Side-chain chemistry of a minibinder against a Vibrionaceae GST N-terminal domain

A site that mixes nonpolar side chains with charged ones poses an awkward chemical problem: a binder has to shield the greasy parts from water without stranding a charge in the dry. Here that site belongs to a GST N-terminal domain-containing protein from Vibrionaceae, and the binder is a helical miniprotein of 91 residues. The structures are computed rather than measured, so every effect on binding is a prediction too.

Target sequence: MPDLNAHSLYHREFCPYCMKVRAALKSMNLDVKLVDVSADPAAYQALVSEGGRGMVPCLHIEHEDGTVEWMYESDDIIEYFQENFAN

Starting binder sequence: NEELRRQVAEIIRRMRRSGVDAEFLEIYADHFLNGPDSPEKEVLISAAAFSAEMSRKGDEESLRRYLEKLPEDLRELAEEMVRFLRRIGLQ

A model of the two together, with the target as the first chain:
């Protein structure tokens, strides 16, 4: 399982589903790196070209075997952290 | 802007009454009550207020036309906010 530092949440500040994920992470006391796609055009380009869709929230995971995962959907992201990092 | 702040306060009150998570409400309030003015903030607040009015009247066509007239980036954000509010039962 990737370390918490291998995770980045691609988000927009005013996106309500992004706020939902950030609220869940705060409730779990998980400090996950944030990448603001409105403030970082290169990050937005990566989200589109590598993730396949320009939608946020999206969780970027660098797996231990070197593969990269782009996980969309706020509920899936929350469940992922609940299952793998929440005690 | 005093009217925008009133609209935000009403949205927050309705979310709290509907049982929306307290941590989410804190983040929402911080962004929409305390941050500097921005196009995204104003569009989202106005779209939420207009959506609530159109939902009450059953006038989805006017809402659609309102959203379609927004610049593309702001339109997508406003549509997302409207979908969110409807999913949690506020509209």
């Amino acid at each position: 399982m990737p370390d918490l530092n291998a995770h980045s949440l691609y988000h927009r500040e005013f996106c309500p589903y992004c706020m939902k994920v950030r609220a869940a992470l705060k409730s779990m006391n998980l400090d996950v790196k944030l990448v603001d796609v409105s403030a970082d055009p290169a990050a937005y380009q990566a989200l589109v070209s590598e993730g396949g869709r320009g939608m946020v929230p999206c969780l970027h995971i660098e797996h231990e075997d070197g593969t990269v995962e782009w996980m969309y959907e706020s509920d899936d992201i929350i469940e992922y952290f609940q299952e793998n990092f929440a005690n | 802007n005093e009217e925008l702040r009133r609209q935000v306060a009403e949205i927050i009150r309705r979310m709290r009454r509907s049982g929306v998570d307290a941590e989410f409400l804190e983040i929402y309030a911080d962004h929409f009550l305390n941050g500097p003015d921005s196009p995204e903030k104003e569009v989202l607040i106005s779209a939420a207020a207009f959506s609530a009015e159109m939902s009450r009247k059953g006038d989805e066509e006017s809402l659609r036309r309102y959203l379609e007239k927004l610049p593309e980036d702001l339109r997508e954000l406003a549509e997302e906010m409207v979908r969110f509010l409807r999913r949690i039962g506020l509209q």

At the outset, binder helix 2 lies along the target from Glu13 to Lys26, helix 3 meets target Phe14, and helix 5 covers target Phe14, Pro16 and Tyr17. Each mutant is built on the running best and compared with it.

The first substitution to consider is arginine 87 to glutamate: predicted binding improves greatly. The arginine, in binder helix 5, only grazes target Tyr17, whereas the glutamate lies against that tyrosine and hydrogen-bonds to it. A carboxylate is a good acceptor for a phenolic hydroxyl, which probably explains much of the gain. Binder Tyr28 also comes into contact with target Met19. This mutant becomes the running best.

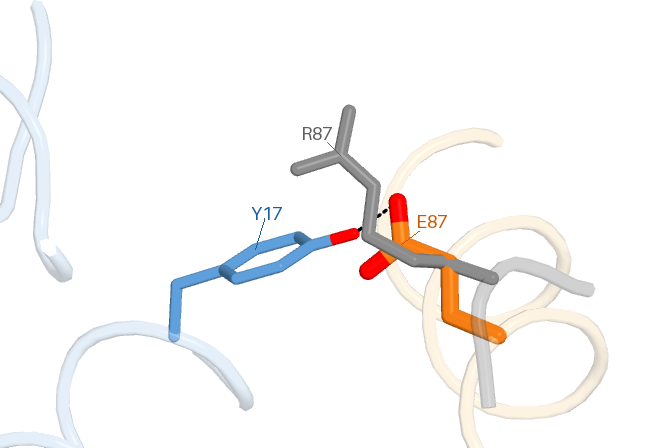
Arginine 87 to glutamate beside target Tyr17, with the old side chain in gray, the new one in orange and the target residue in blue. Throughout, dashed lines are the polar contacts of just the one model drawn; the description keeps to bonds found in a majority of the models.

Phenylalanine 84 to isoleucine is likely a major setback. From helix 5, the ring rests on target Pro16 and Tyr17; the isoleucine finds no lasting contact, and the binder sits differently. Proline and tyrosine both pair well with an aromatic face, which a shorter, branched side chain presumably cannot imitate. Phe84 stays.

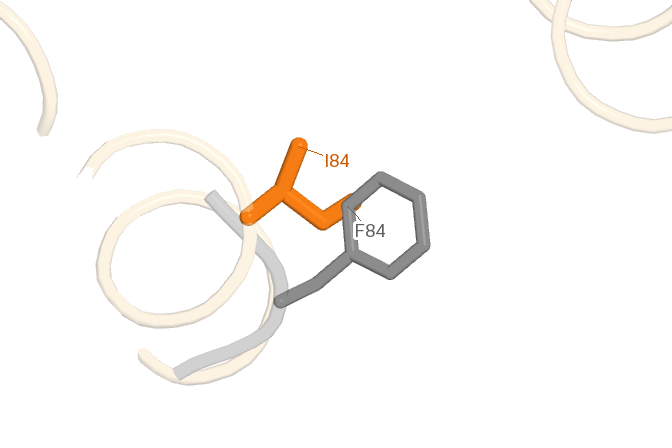
Phenylalanine 84 to isoleucine, with the two binders superimposed.

Isoleucine 27 to tryptophan is expected to weaken binding severely. The isoleucine, in helix 2, nestles among target Met19, Arg22 and Ala23. With tryptophan there is no reliable model of the complex, so I can only infer that the indole is too large for that space. Ile27 is kept.

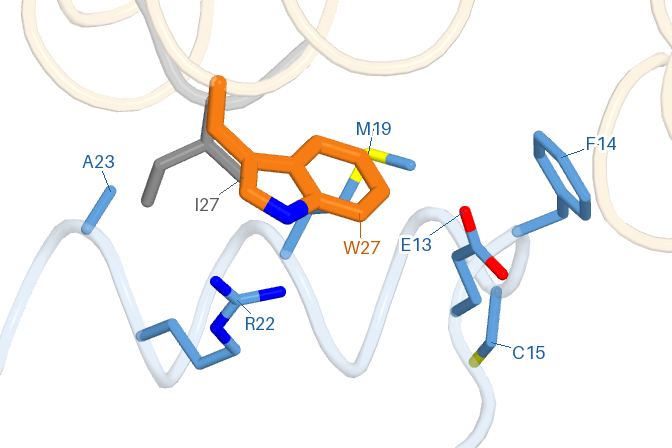
Isoleucine 27 to tryptophan, overlaid near target Glu13, Phe14, Cys15, Met19, Arg22 and Ala23.

For the mutant combining aspartate 30 to glutamate with histidine 31 to asparagine, the modelled interface binds about as well as before. Both positions are in helix 2, and neither acid at position 30 engages the target steadily. Binder His31 touches target Glu13, Phe14 and Met19 and hydrogen-bonds to Arg22; the asparagine keeps the Phe14 and Met19 contacts and bonds to the Glu13 backbone instead. Meanwhile binder Glu23 trades its salt bridge with target Lys26 for a hydrogen bond to target Ser27, and binder Phe24 reaches target Ala23. The exchanges seem to cancel, and neither substitution is kept.

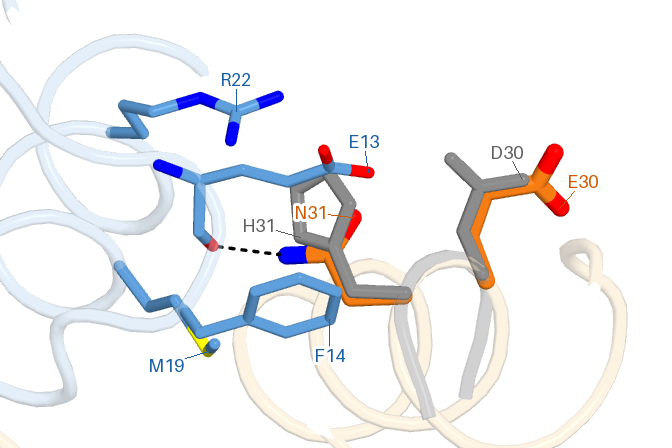
Histidine 31 to asparagine and aspartate 30 to glutamate, with target Glu13, Phe14, Met19 and Arg22.

Against the running best, glutamate 23 to arginine plus tyrosine 28 to phenylalanine comes out stronger in predicted binding. In helix 2, the new arginine gives up the salt bridge to target Lys26, but still lies along target Ala23 and Lys26 and extends to Ser27. Either ring at position 28 touches target Met19, and binder Ile27 now reaches target Lys26. Broader contact may outweigh an exposed ion pair, or losing the hydroxyl may suit the nonpolar methionine; this mutant cannot separate the two. Both substitutions are carried forward.

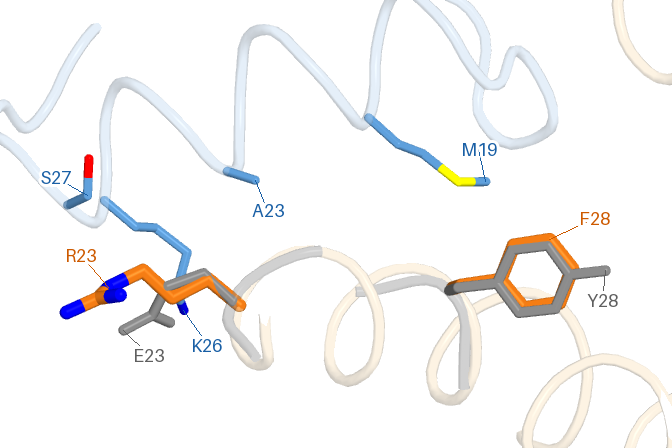
Glutamate 23 to arginine and tyrosine 28 to phenylalanine, with target Met19, Ala23, Lys26 and Ser27.

Were the binder to take on glutamate 26 to glutamine and phenylalanine 28 to serine, the predicted result would be a large loss of binding. Binder Glu26 only brushes target Lys26, while Phe28 leans on target Met19. Neither replacement in helix 2 holds a contact, and the binding mode changes. Loss of the ring is my first suspect, though removing the charge may also matter. Both substitutions are dropped.

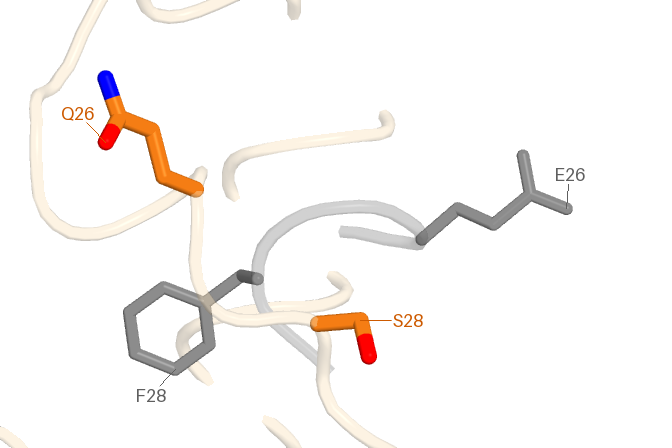
Phenylalanine 28 to serine and glutamate 26 to glutamine, with the two binders superimposed.

With arginine 83 to glutamate, the computed consequence is that binding worsens. Either side chain at this helix 5 position merely skims target Tyr17, so the contacts do not explain the result. Another acid close to binder Glu80 and Glu87 might be electrostatically costly. Arg83 remains.

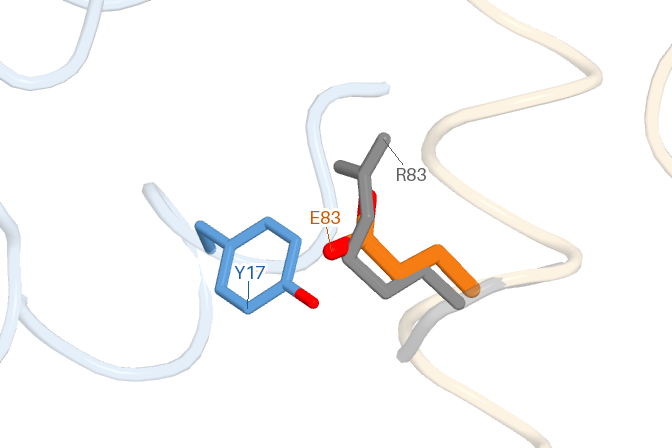
Arginine 83 to glutamate beside target Tyr17.

Histidine 31 to tryptophan together with phenylalanine 84 to leucine is likely a serious setback. In the running best, His31 hydrogen-bonds to target Glu13 and Arg22 while touching Phe14 and Met19, and binder Phe84 covers target Pro16 and Tyr17. The mutant docks differently, with neither new side chain steadily engaged. Crowding at helix 2 and the missing ring on helix 5 are both plausible causes. The running best is unchanged.

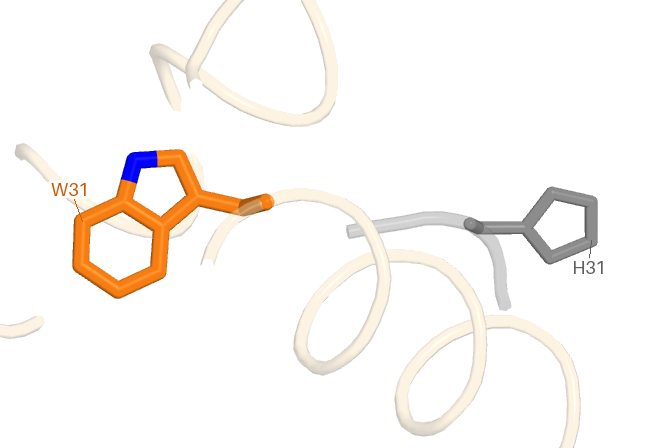
Histidine 31 to tryptophan, with the two binders superimposed.

Serine 38 to threonine with glutamate 40 to aspartate is expected to weaken binding. Position 38, in a binder loop, stays at the fringe of target Phe14. Glu40, in helix 3, lies against that ring, but the shorter aspartate scarcely reaches it. The binder also loses the contacts of Ile27 with target Lys26 and Leu77 with target Phe14, along with the His31 hydrogen bond to target Glu13. This looks like a general loosening, and the pair is not kept.

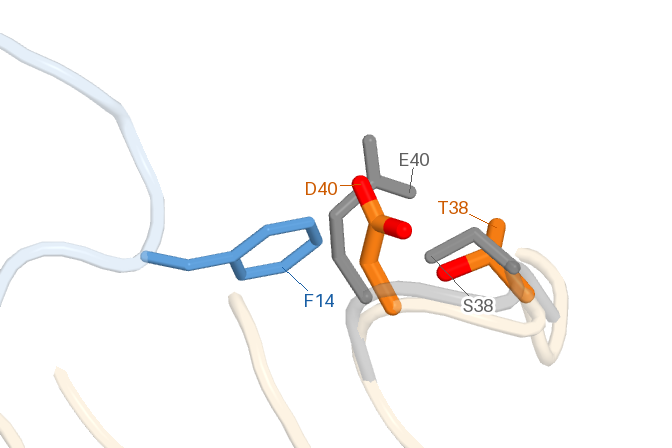
Glutamate 40 to aspartate and serine 38 to threonine beside target Phe14.

For the mutant with isoleucine 27 to asparagine and leucine 77 to tryptophan, the interface is predicted to bind far worse. Binder Ile27 spans target Met19, Arg22, Ala23 and Lys26, and Leu77, in helix 5, meets target Phe14 and Cys15. The mutant cannot be placed with confidence. Burying an amide where a hydrocarbon sat could be expensive, and the tryptophan could be too bulky, but neither is tested alone. Both are set aside.

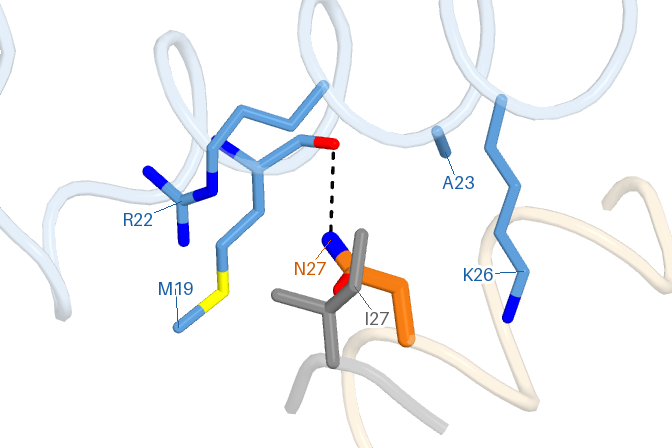
Isoleucine 27 to asparagine, with target Met19, Arg22, Ala23 and Lys26.

Compared with the running best, glutamate 40 to aspartate on its own gives weaker predicted binding. This time the aspartate does keep contact with target Phe14. However, binder His31 again loses its hydrogen bond to target Glu13, binder Leu77 leaves target Phe14, and binder Glu80 leaves target Tyr17. Removing a methylene is thus enough to do harm without the change at position 38, perhaps because the binder shifts to make up the reach. Glu40 stays.

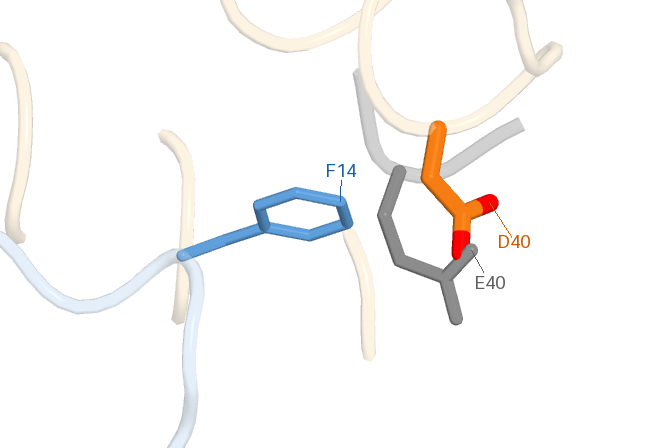
Glutamate 40 to aspartate beside target Phe14.

Were the binder to change leucine 77 to phenylalanine, the expected result would be an improvement in binding. The leucine contacts target Phe14 and Cys15, whereas the phenylalanine lies against Arg12 in the same target loop. An aromatic ring can interact favorably with both the guanidinium and the aliphatic stem of arginine, which may more than repay the lost contacts. This mutant becomes the running best.

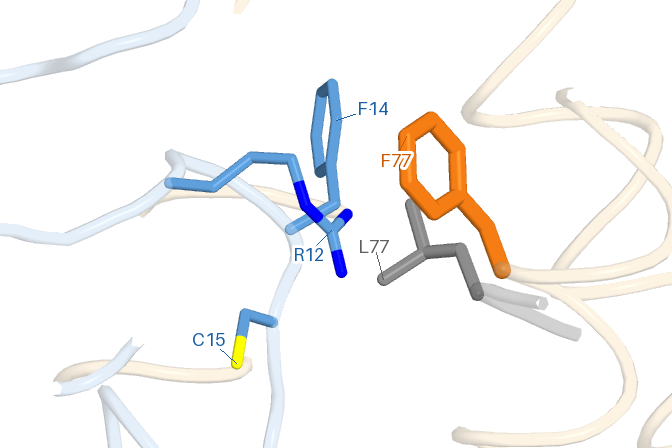
Leucine 77 to phenylalanine, with target Arg12, Phe14 and Cys15.

When the substitution is leucine 44 to lysine, predicted binding worsens sharply. Leu44, in helix 3, presses against target Phe14, and the lysine mutant yields no trustworthy complex. The likely difficulty is that a charged amine must shed water to occupy a nonpolar spot. Leu44 is retained.

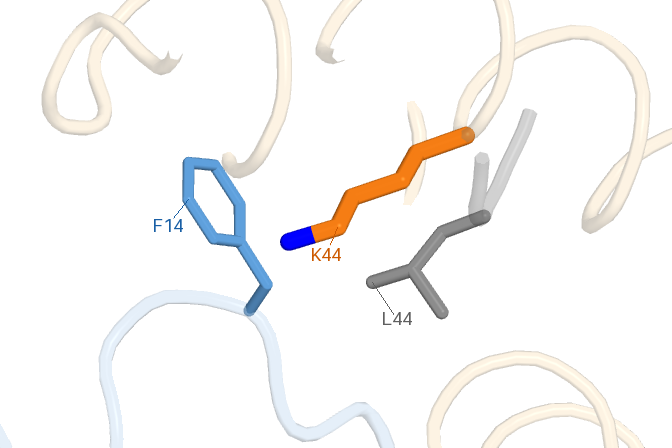
Leucine 44 to lysine, overlaid beside target Phe14.

Phenylalanine 28 to methionine with phenylalanine 84 to histidine is likely a large step backward. In the running best, Phe28 touches target Met19, and Phe84 sits against target Pro16, Tyr17 and Lys20. No convincing arrangement emerges for the mutant. Histidine is smaller and more polar than phenylalanine, and position 84 has already looked sensitive, but the flexible methionine may share the blame. Neither goes forward.

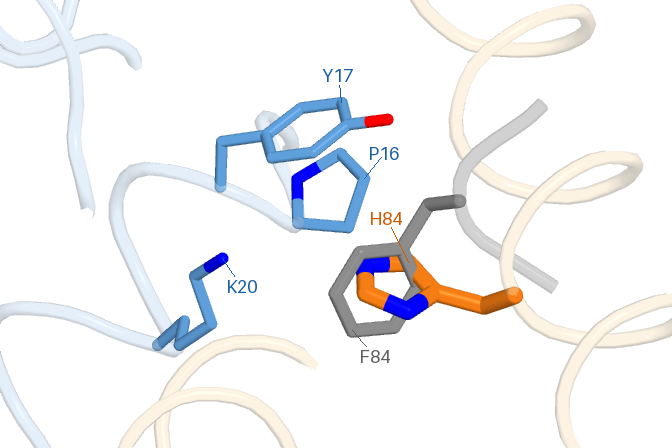
Phenylalanine 84 to histidine, overlaid near target Pro16, Tyr17 and Lys20.

Lysine 41 to tyrosine is expected to weaken binding greatly. The lysine, in helix 3, flanks target Phe14, and with tyrosine the binder has no dependable placement. Offering a ring to a ring sounds attractive, but a slender, flexible chain may fit where a rigid phenol cannot. There are no new contacts to check that against, and Lys41 stays.

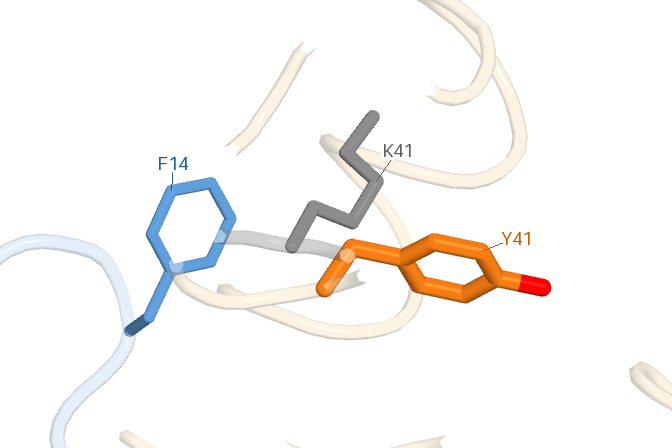
Lysine 41 to tyrosine, overlaid beside target Phe14.

For the phenylalanine 24 to leucine mutant, the modelled interface binds much worse. From helix 2, the phenylalanine reaches target Pro16, Met19 and Lys20, while the leucine retains only Met19. Being hydrophobic is apparently insufficient here without the length and breadth of the ring. Phe24 is kept.

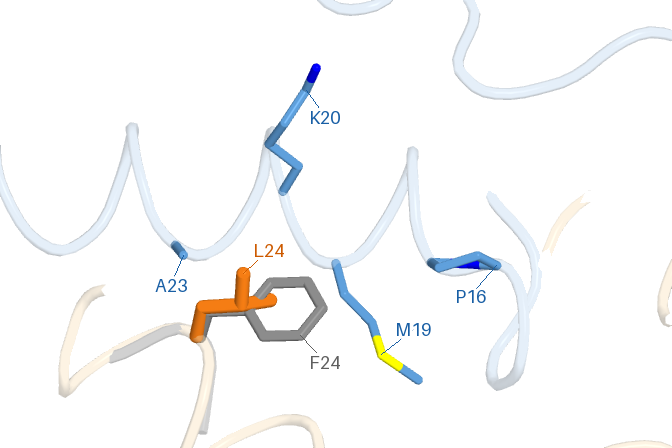
Phenylalanine 24 to leucine, with target Pro16, Met19, Lys20 and Ala23.

The best design overall carries glutamate 23 to arginine, tyrosine 28 to phenylalanine, leucine 77 to phenylalanine and arginine 87 to glutamate. Its interface is confidently modelled, and it is predicted to bind far better than the start.

Final binder sequence: NEELRRQVAEIIRRMRRSGVDARFLEIFADHFLNGPDSPEKEVLISAAAFSAEMSRKGDEESLRRYLEKLPEDLREFAEEMVRFLREIGLQ

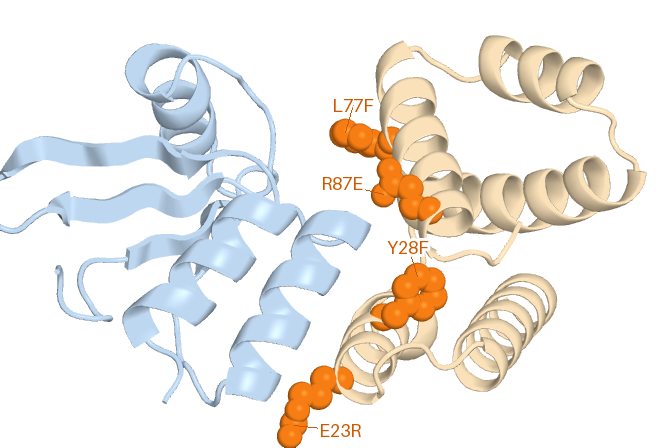
The whole final complex, with the target in pale blue, the binder in pale orange and the side chains that differ from the start as orange spheres.

What the predictions favor is a closely fitted, largely nonpolar cover over target Phe14, Pro16, Tyr17 and Met19. On the target helix, that means phenylalanines at binder positions 24 and 84 and a compact hydrophobic residue, isoleucine, at 27. A ring at 28 also seems preferred, although that evidence comes only from paired substitutions. Around target Phe14, they favor binder Leu44 with the long, flexible chains of Glu40 and Lys41. Binder Phe32 and Met81 add to the cover but are untested.

At the rim, the predictions favor a hydrogen-bond acceptor, glutamate, at binder position 87 for target Tyr17, and phenylalanine at 77 against target Arg12, which in the final model also forms salt bridges with binder Glu40 and Glu80. Binder position 31 appears to suit a modest polar side chain, histidine or asparagine; arginine is favored at 23 in company with Phe28, and over glutamate at 83. The things to avoid are aliphatic stand-ins for the rings at 24 and 84, bulky aromatics at 27 or 41, a charge like lysine's at 44, and a shorter acid at 40.